The binder covers a stretch of the plasmid stabilization system protein ParE, from Eubacteriales, that runs from the edge of a strand across neighbouring helices. This surface mixes acidic, basic and nonpolar side chains, and the binder is an 88-residue helical miniprotein. All structures and binding outcomes here come from computer prediction, not from any assay.

Target: MDFDYKVFVTDDAEADLDRFIKYLIEVKMNKQAARNVLDDYDATIERLSIVAGSLKLVDDEDLANLGYRKIRFMKHRYFLLYRVEDDTAIVDAIFHDLQDYENVFKEQHDIH

Starting binder: NLKEYEEKLAKAIKDLLIKLINRFKRFKRRLEFEKMVLKLNKSSGSLKEFIIEVIEAKINFTEKIVKILRKFLEKVEEVLEEIRKELQ

Modelled complex:
């Protein structure tokens, strides 16, 4: 029996995605790369709906205590930062692997 | 019993609203992508401007739908919380 999580993507997480897509299109001038990332995002959201509760909490103790987990894109170096409430996975942010996401996210949400 | 049925119905409505919101957000994201690609085309003309206006209208309509669905979702979540408190 498969678990089926509903996925809710916050406005902040959608803004993160928009920023990455705009960068690829407008700065790197690479519309195909942007399309590939968007396709991978959609596939990652679908996978999250199945596996959300089975992935490990993040290594950062503060974020782990708040219930945060991450799921990487399948073909790109991005990940979703999310938490689970009941049967809903709530995606709060999207980061590139090279970002210092623990500090960036804590500053954005006043977490200490 | 009636309260347990109400809880299941409210939960089903919540799940449907989340699925609908996700579908419309995905549609909006794809429209925004197509608009950005079209704007990078250096040609200009009344046809390009018209197509952009159509895409923007679709985005605006989709945003209105999502806003309405989010209001329904907030209400259903309030109702569900009240039902669950009565069931404890």
């Amino acid at each position: 029996m498969d678990f089926d999580y509903k996925v809710f993507v916050t406005d902040d997480a959608e803004a993160d995605l928009d920023r990455f897509i705009k960068y690829l299109i407008e700065v790197k001038m690479n519309k195909q790369a942007a399309r590939n990332v968007l396709d991978d995002y959609d596939a990652t959201i679908e996978r999250l709906s199945i596996v959300a509760g089975s992935l490990k909490l993040v290594d950062d103790e503060d974020l782990a205590n708040l219930g945060y987990r991450k799921i990487r894109f399948m073909k790109h170096r991005y990940f979703l930062l999310y938490r689970v409430e009941d049967d809903t996975a709530i995606v709060d942010a999207i980061f590139h692997d090279l970002q210092d996401y623990e500090n960036v996210f804590k500053e954005q949400h006043d977490i200490h | 019993n009636l309260k347990e049925y109400e809880e299941k119905l409210a939960k089903a409505i919540k799940d449907l609203l989340i699925k609908l919101i996700n579908r419309f957000k995905r549609f909006k994201r794809r429209l925004e992508f197509e608009k950005m690609v079209l704007k990078l085309n250096k040609s200009s003309g009344s046809l390009k401007e018209f197509i952009i206006e159509v895409i923007e209208a679709k985005i605006n309509f989709t945003e209105k739908i999502v806003k309405i669905l989010r209001k329904f979702l907030e209400k259903v979540e309030e109702v569900l919380e009240e039902i669950r408190k009565e069931l404890q």

Each mutant is made from the best design so far, initially the starting binder, and compared with it. Residues belong to the binder unless marked as the target's.

Problem. Lys25 bonds to target Val9's backbone and Glu14, Arg26 pairs with target Asp42, and Leu73 grazes target Phe8. What is the expected affinity change with arginine in place of Lys25, glutamate in place of Arg26 and glutamine in place of Leu73?

Solution. A decrease. Arg25 switches its salt bridge to target Asp11, and Gln73 still grazes the ring. Glu26 puts a negative charge beside target Asp42, probably replacing attraction with repulsion.

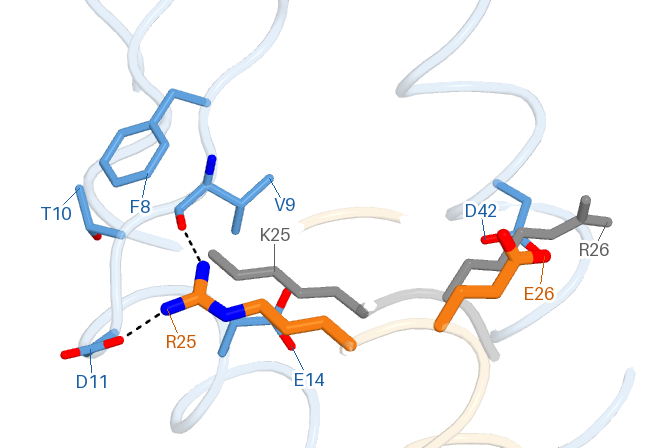
Arg25 and Glu26 near target Val9, Asp11, Glu14 and Asp42, with old side chains gray, new ones orange and target residues blue. Dashes in these pictures mark polar contacts in a single prediction; the text follows the consensus of the predictions, so the two can differ.

Problem. Asp15 rests against target Lys6, Glu32 lies near target Asp18, and Phe33 packs against target Ile25, Ala34, Arg35 and Leu38. How is predicted recognition affected by glutamate in place of Asp15, proline in place of Glu32 and methionine in place of Phe33?

Solution. It suffers, and no reliable bound arrangement emerges. Proline may disrupt the first helix, and methionine may fill the ring's space poorly.

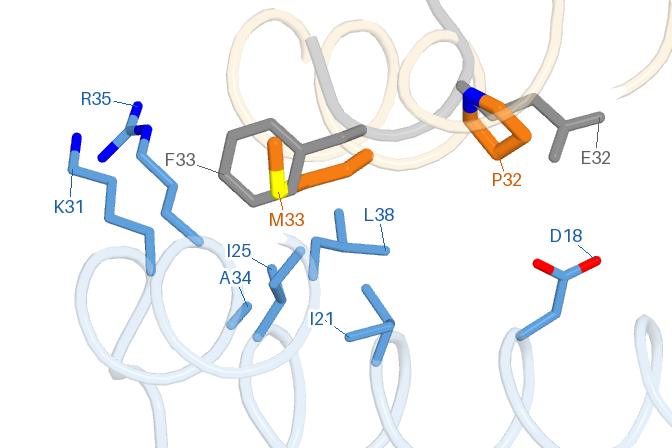
Pro32 and Met33 with target Asp18, Ile25 and Leu38.

Problem. Lys19 sits against target Lys6, Arg30 pairs with target Asp39 and Asp42, and Arg70 with target Asp11. Is binding predicted to weaken with glutamate in place of Lys19, lysine in place of Arg30 and glutamate in place of Arg70?

Solution. No, it holds about level, and the mutant is set aside. Glu19 gains a salt bridge to target Lys6, but Lys30 loses contact, Glu70 faces a like charge and Arg26 leaves target Asp42. Gains and losses may cancel.

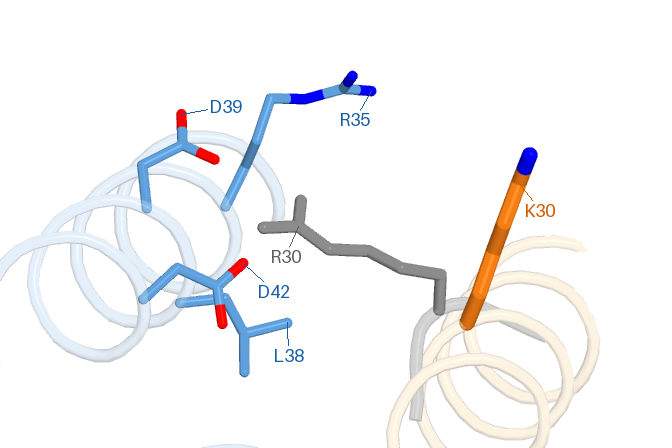
Lys30 with target Arg35, Leu38, Asp39 and Asp42.

Problem. Asp15 touches target Lys6, Arg29 pairs with target Glu14 while lying against Leu17 and Leu38, and Leu40 touches target Ile25. Is attachment expected to improve with glutamate in place of Asp15, methionine in place of Arg29 and valine in place of Leu40?

Solution. No, it is far poorer, with no dependable placement. One plausible cause is that methionine mimics arginine's greasy stem but lacks its charge.

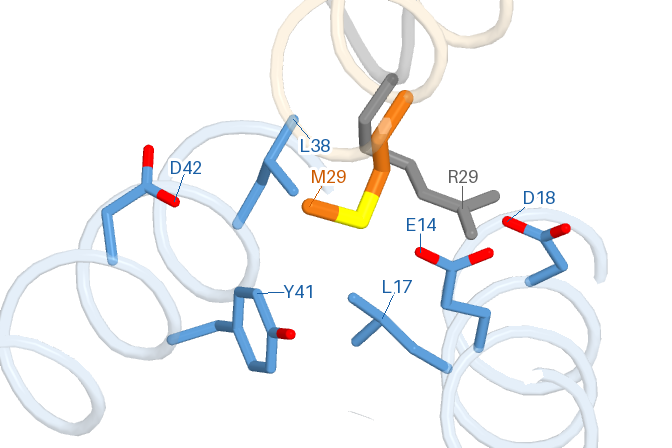
Met29 with target Glu14, Leu17 and Leu38.

Problem. Arg29 combines a salt bridge with packing, while Leu73 only brushes target Phe8. How should predicted affinity change with asparagine in place of Arg29 and valine in place of Leu73?

Solution. It falls. Asn29 hardly reaches its neighbours, Val73 loses contact, and Lys25 also loses its salt bridge to target Glu14. Asparagine seems too short, besides being uncharged.

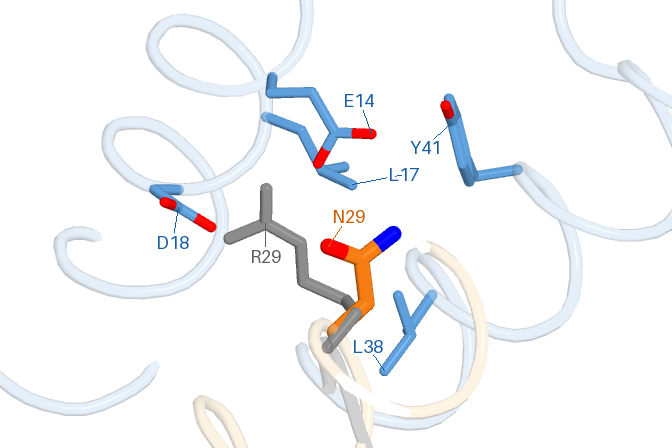
Asn29 with target Glu14, Leu17, Leu38 and Tyr41.

Problem. Phe33 and Leu40 both pack against target Ile25. What happens to modelled recognition with tryptophan in place of Phe33 and alanine in place of Leu40?

Solution. It suffers badly, and the complex becomes uncertain. The larger ring may not fit between the target's helices, though the two substitutions cannot be separated here.

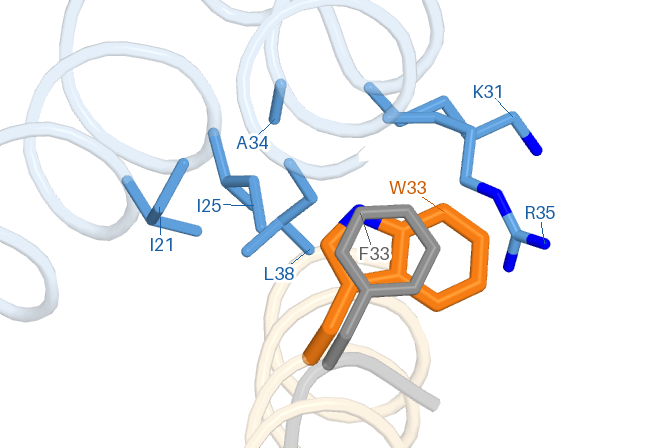
Trp33 with target Ile25, Ala34, Arg35 and Leu38.

Problem. Asp15 meets target Lys6, Phe33 spans the patch from target Ile25 to Leu38, and Arg70 pairs with target Asp11. Does computed binding weaken with glutamate in place of Asp15, methionine in place of Phe33 and asparagine in place of Arg70?

Solution. Yes, it weakens. Met33 keeps only target Arg35 and Leu38, Glu15 and Asn70 hold nothing steadily, and Lys11 and Lys25 lose salt bridges. The loosening appears widespread.

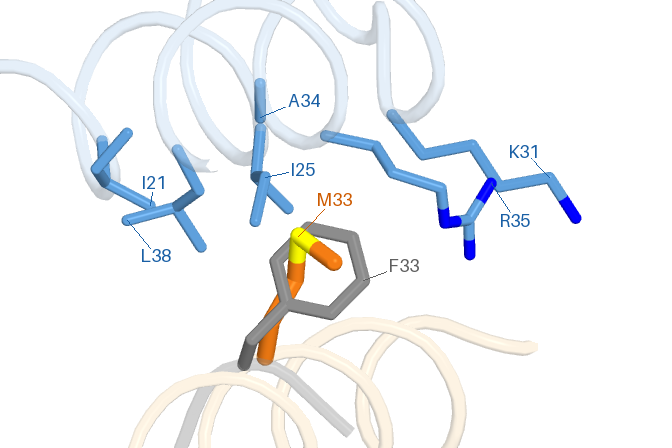
Met33 with target Ile25, Ala34, Arg35 and Leu38.

Problem. Arg26 pairs with target Asp42, and Arg29 with target Glu14. Is attachment predicted to improve with lysine in place of Arg26 and leucine in place of Arg29?

Solution. No, it is much worse, and the binder's position is unresolved. Lysine keeps its charge but leucine has none, making the loss of Arg29 the likelier cause.

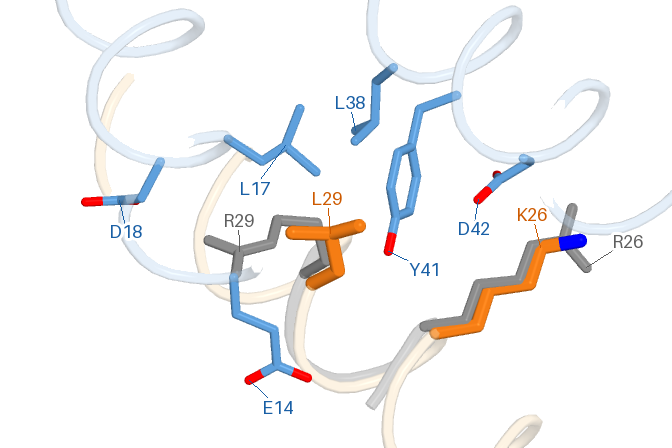
Lys26 and Leu29 with target Glu14, Leu17 and Asp42.

Problem. Lys25 bonds to target Val9 and Glu14, and Phe33 covers a largely nonpolar patch. What affinity change is expected with histidine in place of Lys25 and lysine in place of Phe33?

Solution. A large decrease, with no trustworthy complex. Burying a charge against target Ile25 and Leu38 would probably be costly, and histidine may contribute too.

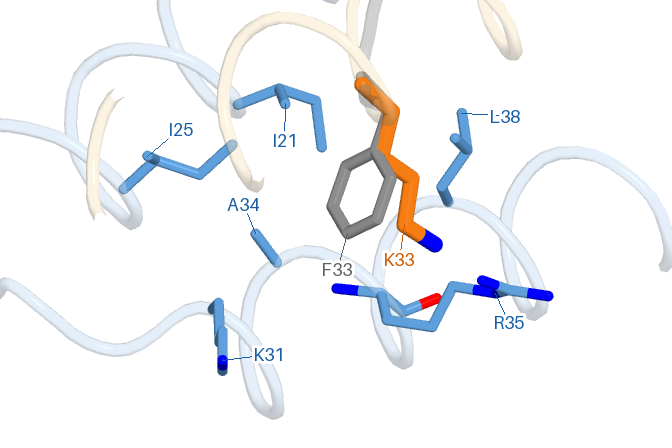
Lys33, laid onto the earlier design's pose, with target Ile25, Arg35 and Leu38.

Problem. Asp15 touches target Lys6, Arg30 reaches target Leu38, Asp39 and Asp42, and Leu40 meets target Ile25. How does predicted recognition respond to glutamate in place of Asp15, glutamine in place of Arg30 and serine in place of Leu40?

Solution. It suffers, and the placement is too uncertain to explain why. Every mutant carrying Glu15 has lost ground, but always alongside other substitutions.

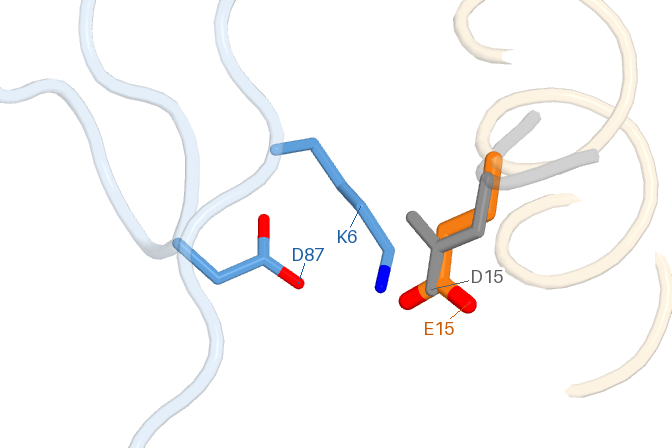
Glu15 with target Lys6 and Asp87.

Problem. Lys19 faces the like-charged target Lys6, and Lys28 has no steady partner. Is binding expected to weaken with aspartate in place of Lys19 and arginine in place of Lys28?

Solution. No, it strengthens, and this becomes the best design so far. Asp19 pairs with target Lys6 and Arg28 with target Glu14 and Asp18, while Lys25 shifts its salt bridge to target Asp11. Better charge matching at both positions is the likely reason.

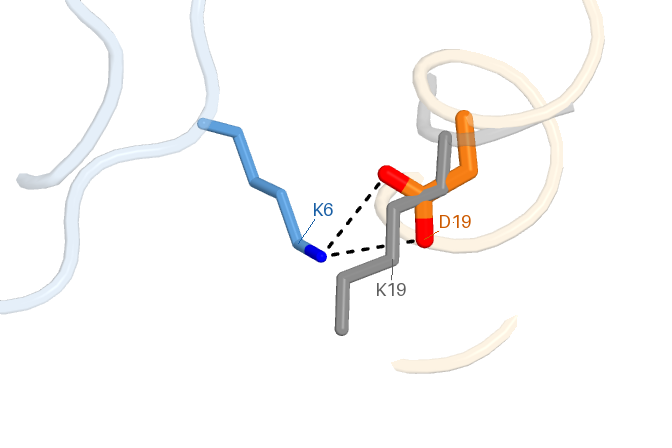
Asp19 with target Lys6.

Problem. Lys25 now contacts target Val9, Asp11 and Glu14, and Met36 packs against target Lys22 and Ile25. Does modelled attachment improve with glutamine in place of Lys25 and leucine in place of Met36?

Solution. Yes, greatly, and both are carried forward. Gln25 keeps only its packing against target Glu14, and Leu36 keeps methionine's partners. Arg30 loses its salt bridges, but Arg70 now lies against target Phe8 and Asp11 and bonds to Val9's backbone. Glutamine may make room for Arg70, and leucine may steady the packing.

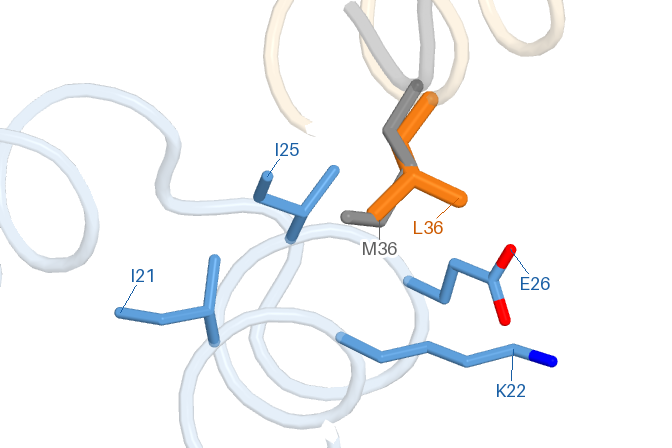
Leu36 with target Ile21, Lys22, Ile25 and Glu26.

Problem. Arg28 pairs with target Glu14 and Asp18, and Leu73 now packs against target Phe8. What is the expected affinity change with glutamine in place of Arg28 and methionine in place of Leu73?

Solution. A decrease. Met73 keeps the ring contact while Gln28 holds nothing, so the lost salt bridges are probably responsible.

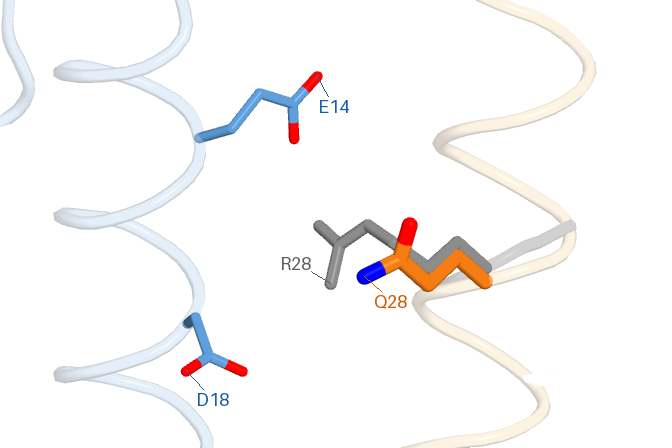
Gln28 with target Glu14 and Asp18.

Problem. Ile21 grazes target Phe8, Gln25 touches target Glu14, and Arg29 now contacts target Glu14, Leu17, Tyr41 and Asp42. How does predicted recognition fare with methionine in place of Ile21, lysine in place of Gln25 and lysine in place of Arg29?

Solution. It suffers. Met21 packs against target Phe8, and Lys29 pairs with target Glu14 and Asp18 but leaves Tyr41 and Asp42. Lys25 reclaims target Val9's backbone as Arg70 loses it, suggesting that the two compete.

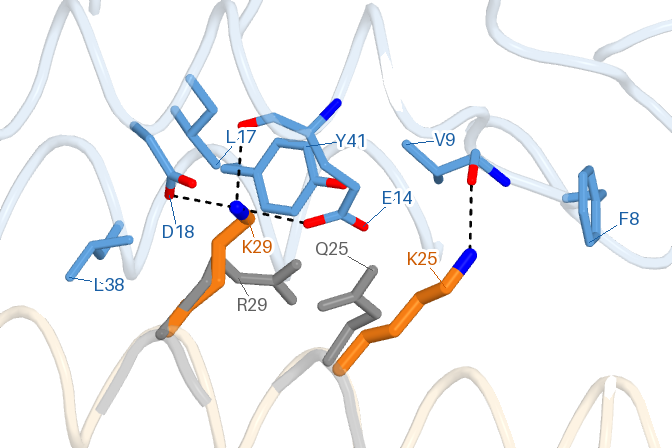
Lys25 and Lys29 with target Val9, Glu14, Asp18 and Tyr41.

Problem. Asp19 pairs with target Lys6, and Arg29 with target Glu14 and Asp42. Is binding predicted to weaken with phenylalanine in place of Asp19 and leucine in place of Arg29?

Solution. Yes, it weakens. Phe19 finds no partner, and Asn22 loses its bond to target Val7's backbone. Leu29 still packs against target Leu17 and Tyr41, which apparently cannot make up for the missing salt bridges.

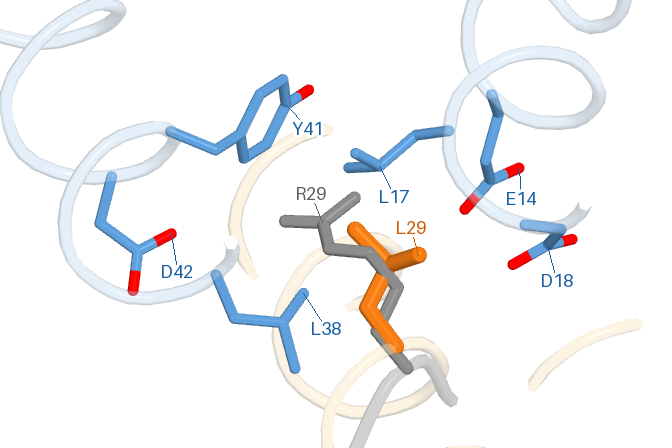
Leu29 with target Glu14, Leu17, Tyr41 and Asp42.

Problem. Arg30, Glu32 and Ala57 currently make no steady target contact. Is attachment expected to improve with alanine in place of Arg30, leucine in place of Glu32 and lysine in place of Ala57?

Solution. Yes, and all three are kept. Only Leu32 gains a contact, packing against target Asp18. Trading an acid for a nonpolar side chain beside that aspartate plausibly helps.

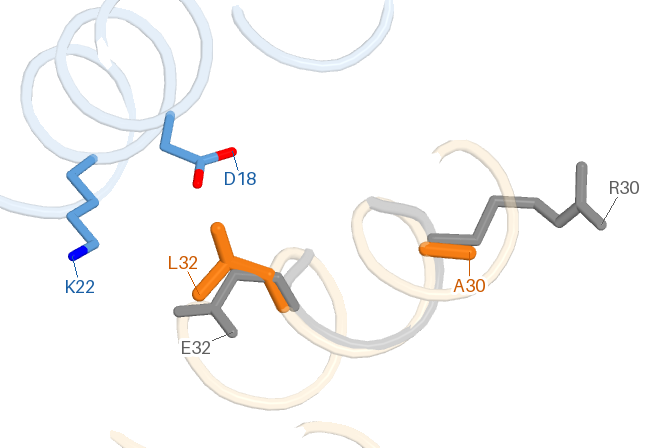
Ala30 and Leu32 with target Asp18 and Lys22.

Problem. Neither Ser43, in the loop, nor Phe72, in the second helix, steadily touches the target. What affinity change is computed with valine in place of Ser43 and alanine in place of Phe72?

Solution. None to speak of, and neither is kept. The new residues make no steady contact either, which probably explains the indifference.

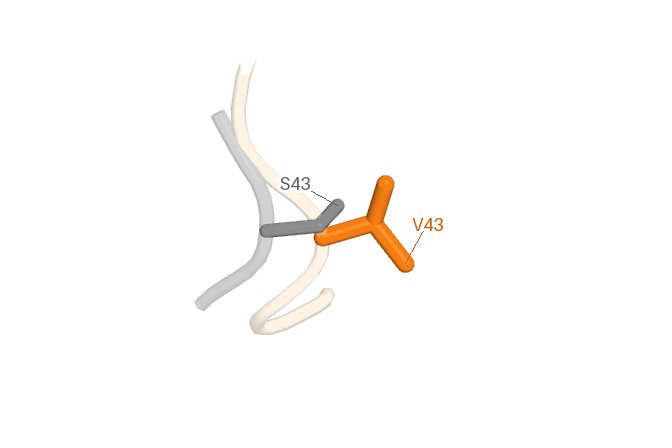
Val43, with no target residue close enough to draw.

Problem. Leu40 packs against target Ile25 and Met29, while Lys48 has no steady partner. What becomes of predicted recognition with alanine in place of Leu40 and aspartate in place of Lys48?

Solution. It looks essentially the same, and the mutant is not adopted. Ala40 only brushes those residues, and Asp48 makes no steady contact. This edge packing seems dispensable, hinting that Trp33 caused the earlier loss involving Ala40.

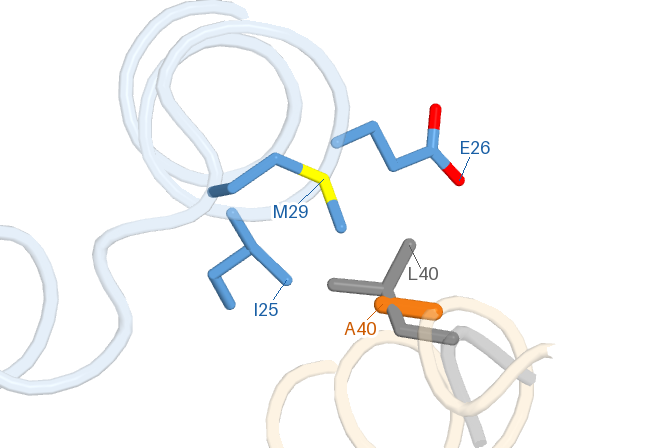
Ala40 with target Ile25, Glu26 and Met29.

The best design overall carries Asp19, Gln25, Arg28, Ala30, Leu32, Leu36 and Lys57. It is predicted to bind far better than the starting binder, with a confidently modelled interface.

Final binder: NLKEYEEKLAKAIKDLLIDLINRFQRFRRALLFEKLVLKLNKSSGSLKEFIIEVIEKKINFTEKIVKILRKFLEKVEEVLEEIRKELQ

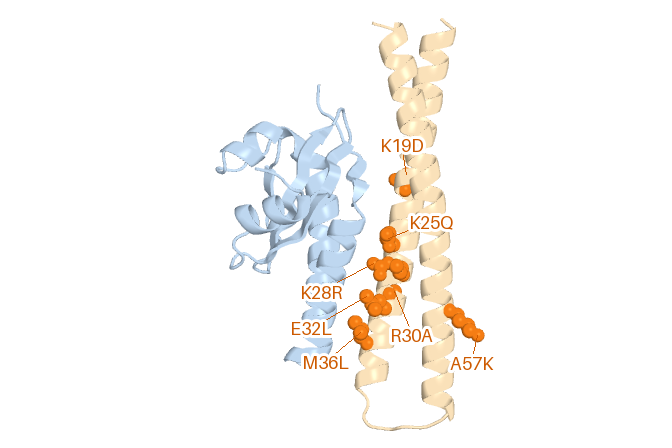
The final complex, with the target pale blue, the binder pale orange and side chains that differ from the start as orange spheres.

The predictions favor a binder that matches this target's charges: aspartate at 19 for target Lys6, and arginines at 26, 28 and 29 for target Glu14, Asp18 and Asp42. Arg29 appears to need both its charge and its reach, since every mutant replacing it loses ground. Along the target's strand, they favor Asn22 and Arg70 bonding to the backbone, with neutral glutamine at 25. Over the target's helices, they favor phenylalanine at 33, flanked by leucines at 32 and 36. Positions 30, 40, 43, 48 and 72 look tolerant.

They disfavor an acid facing target Asp42, proline within the first helix, and a larger, more flexible or charged substitute for Phe33, and they give no support to glutamate at 15. Because every mutant combines substitutions, these preferences for individual positions remain inferences.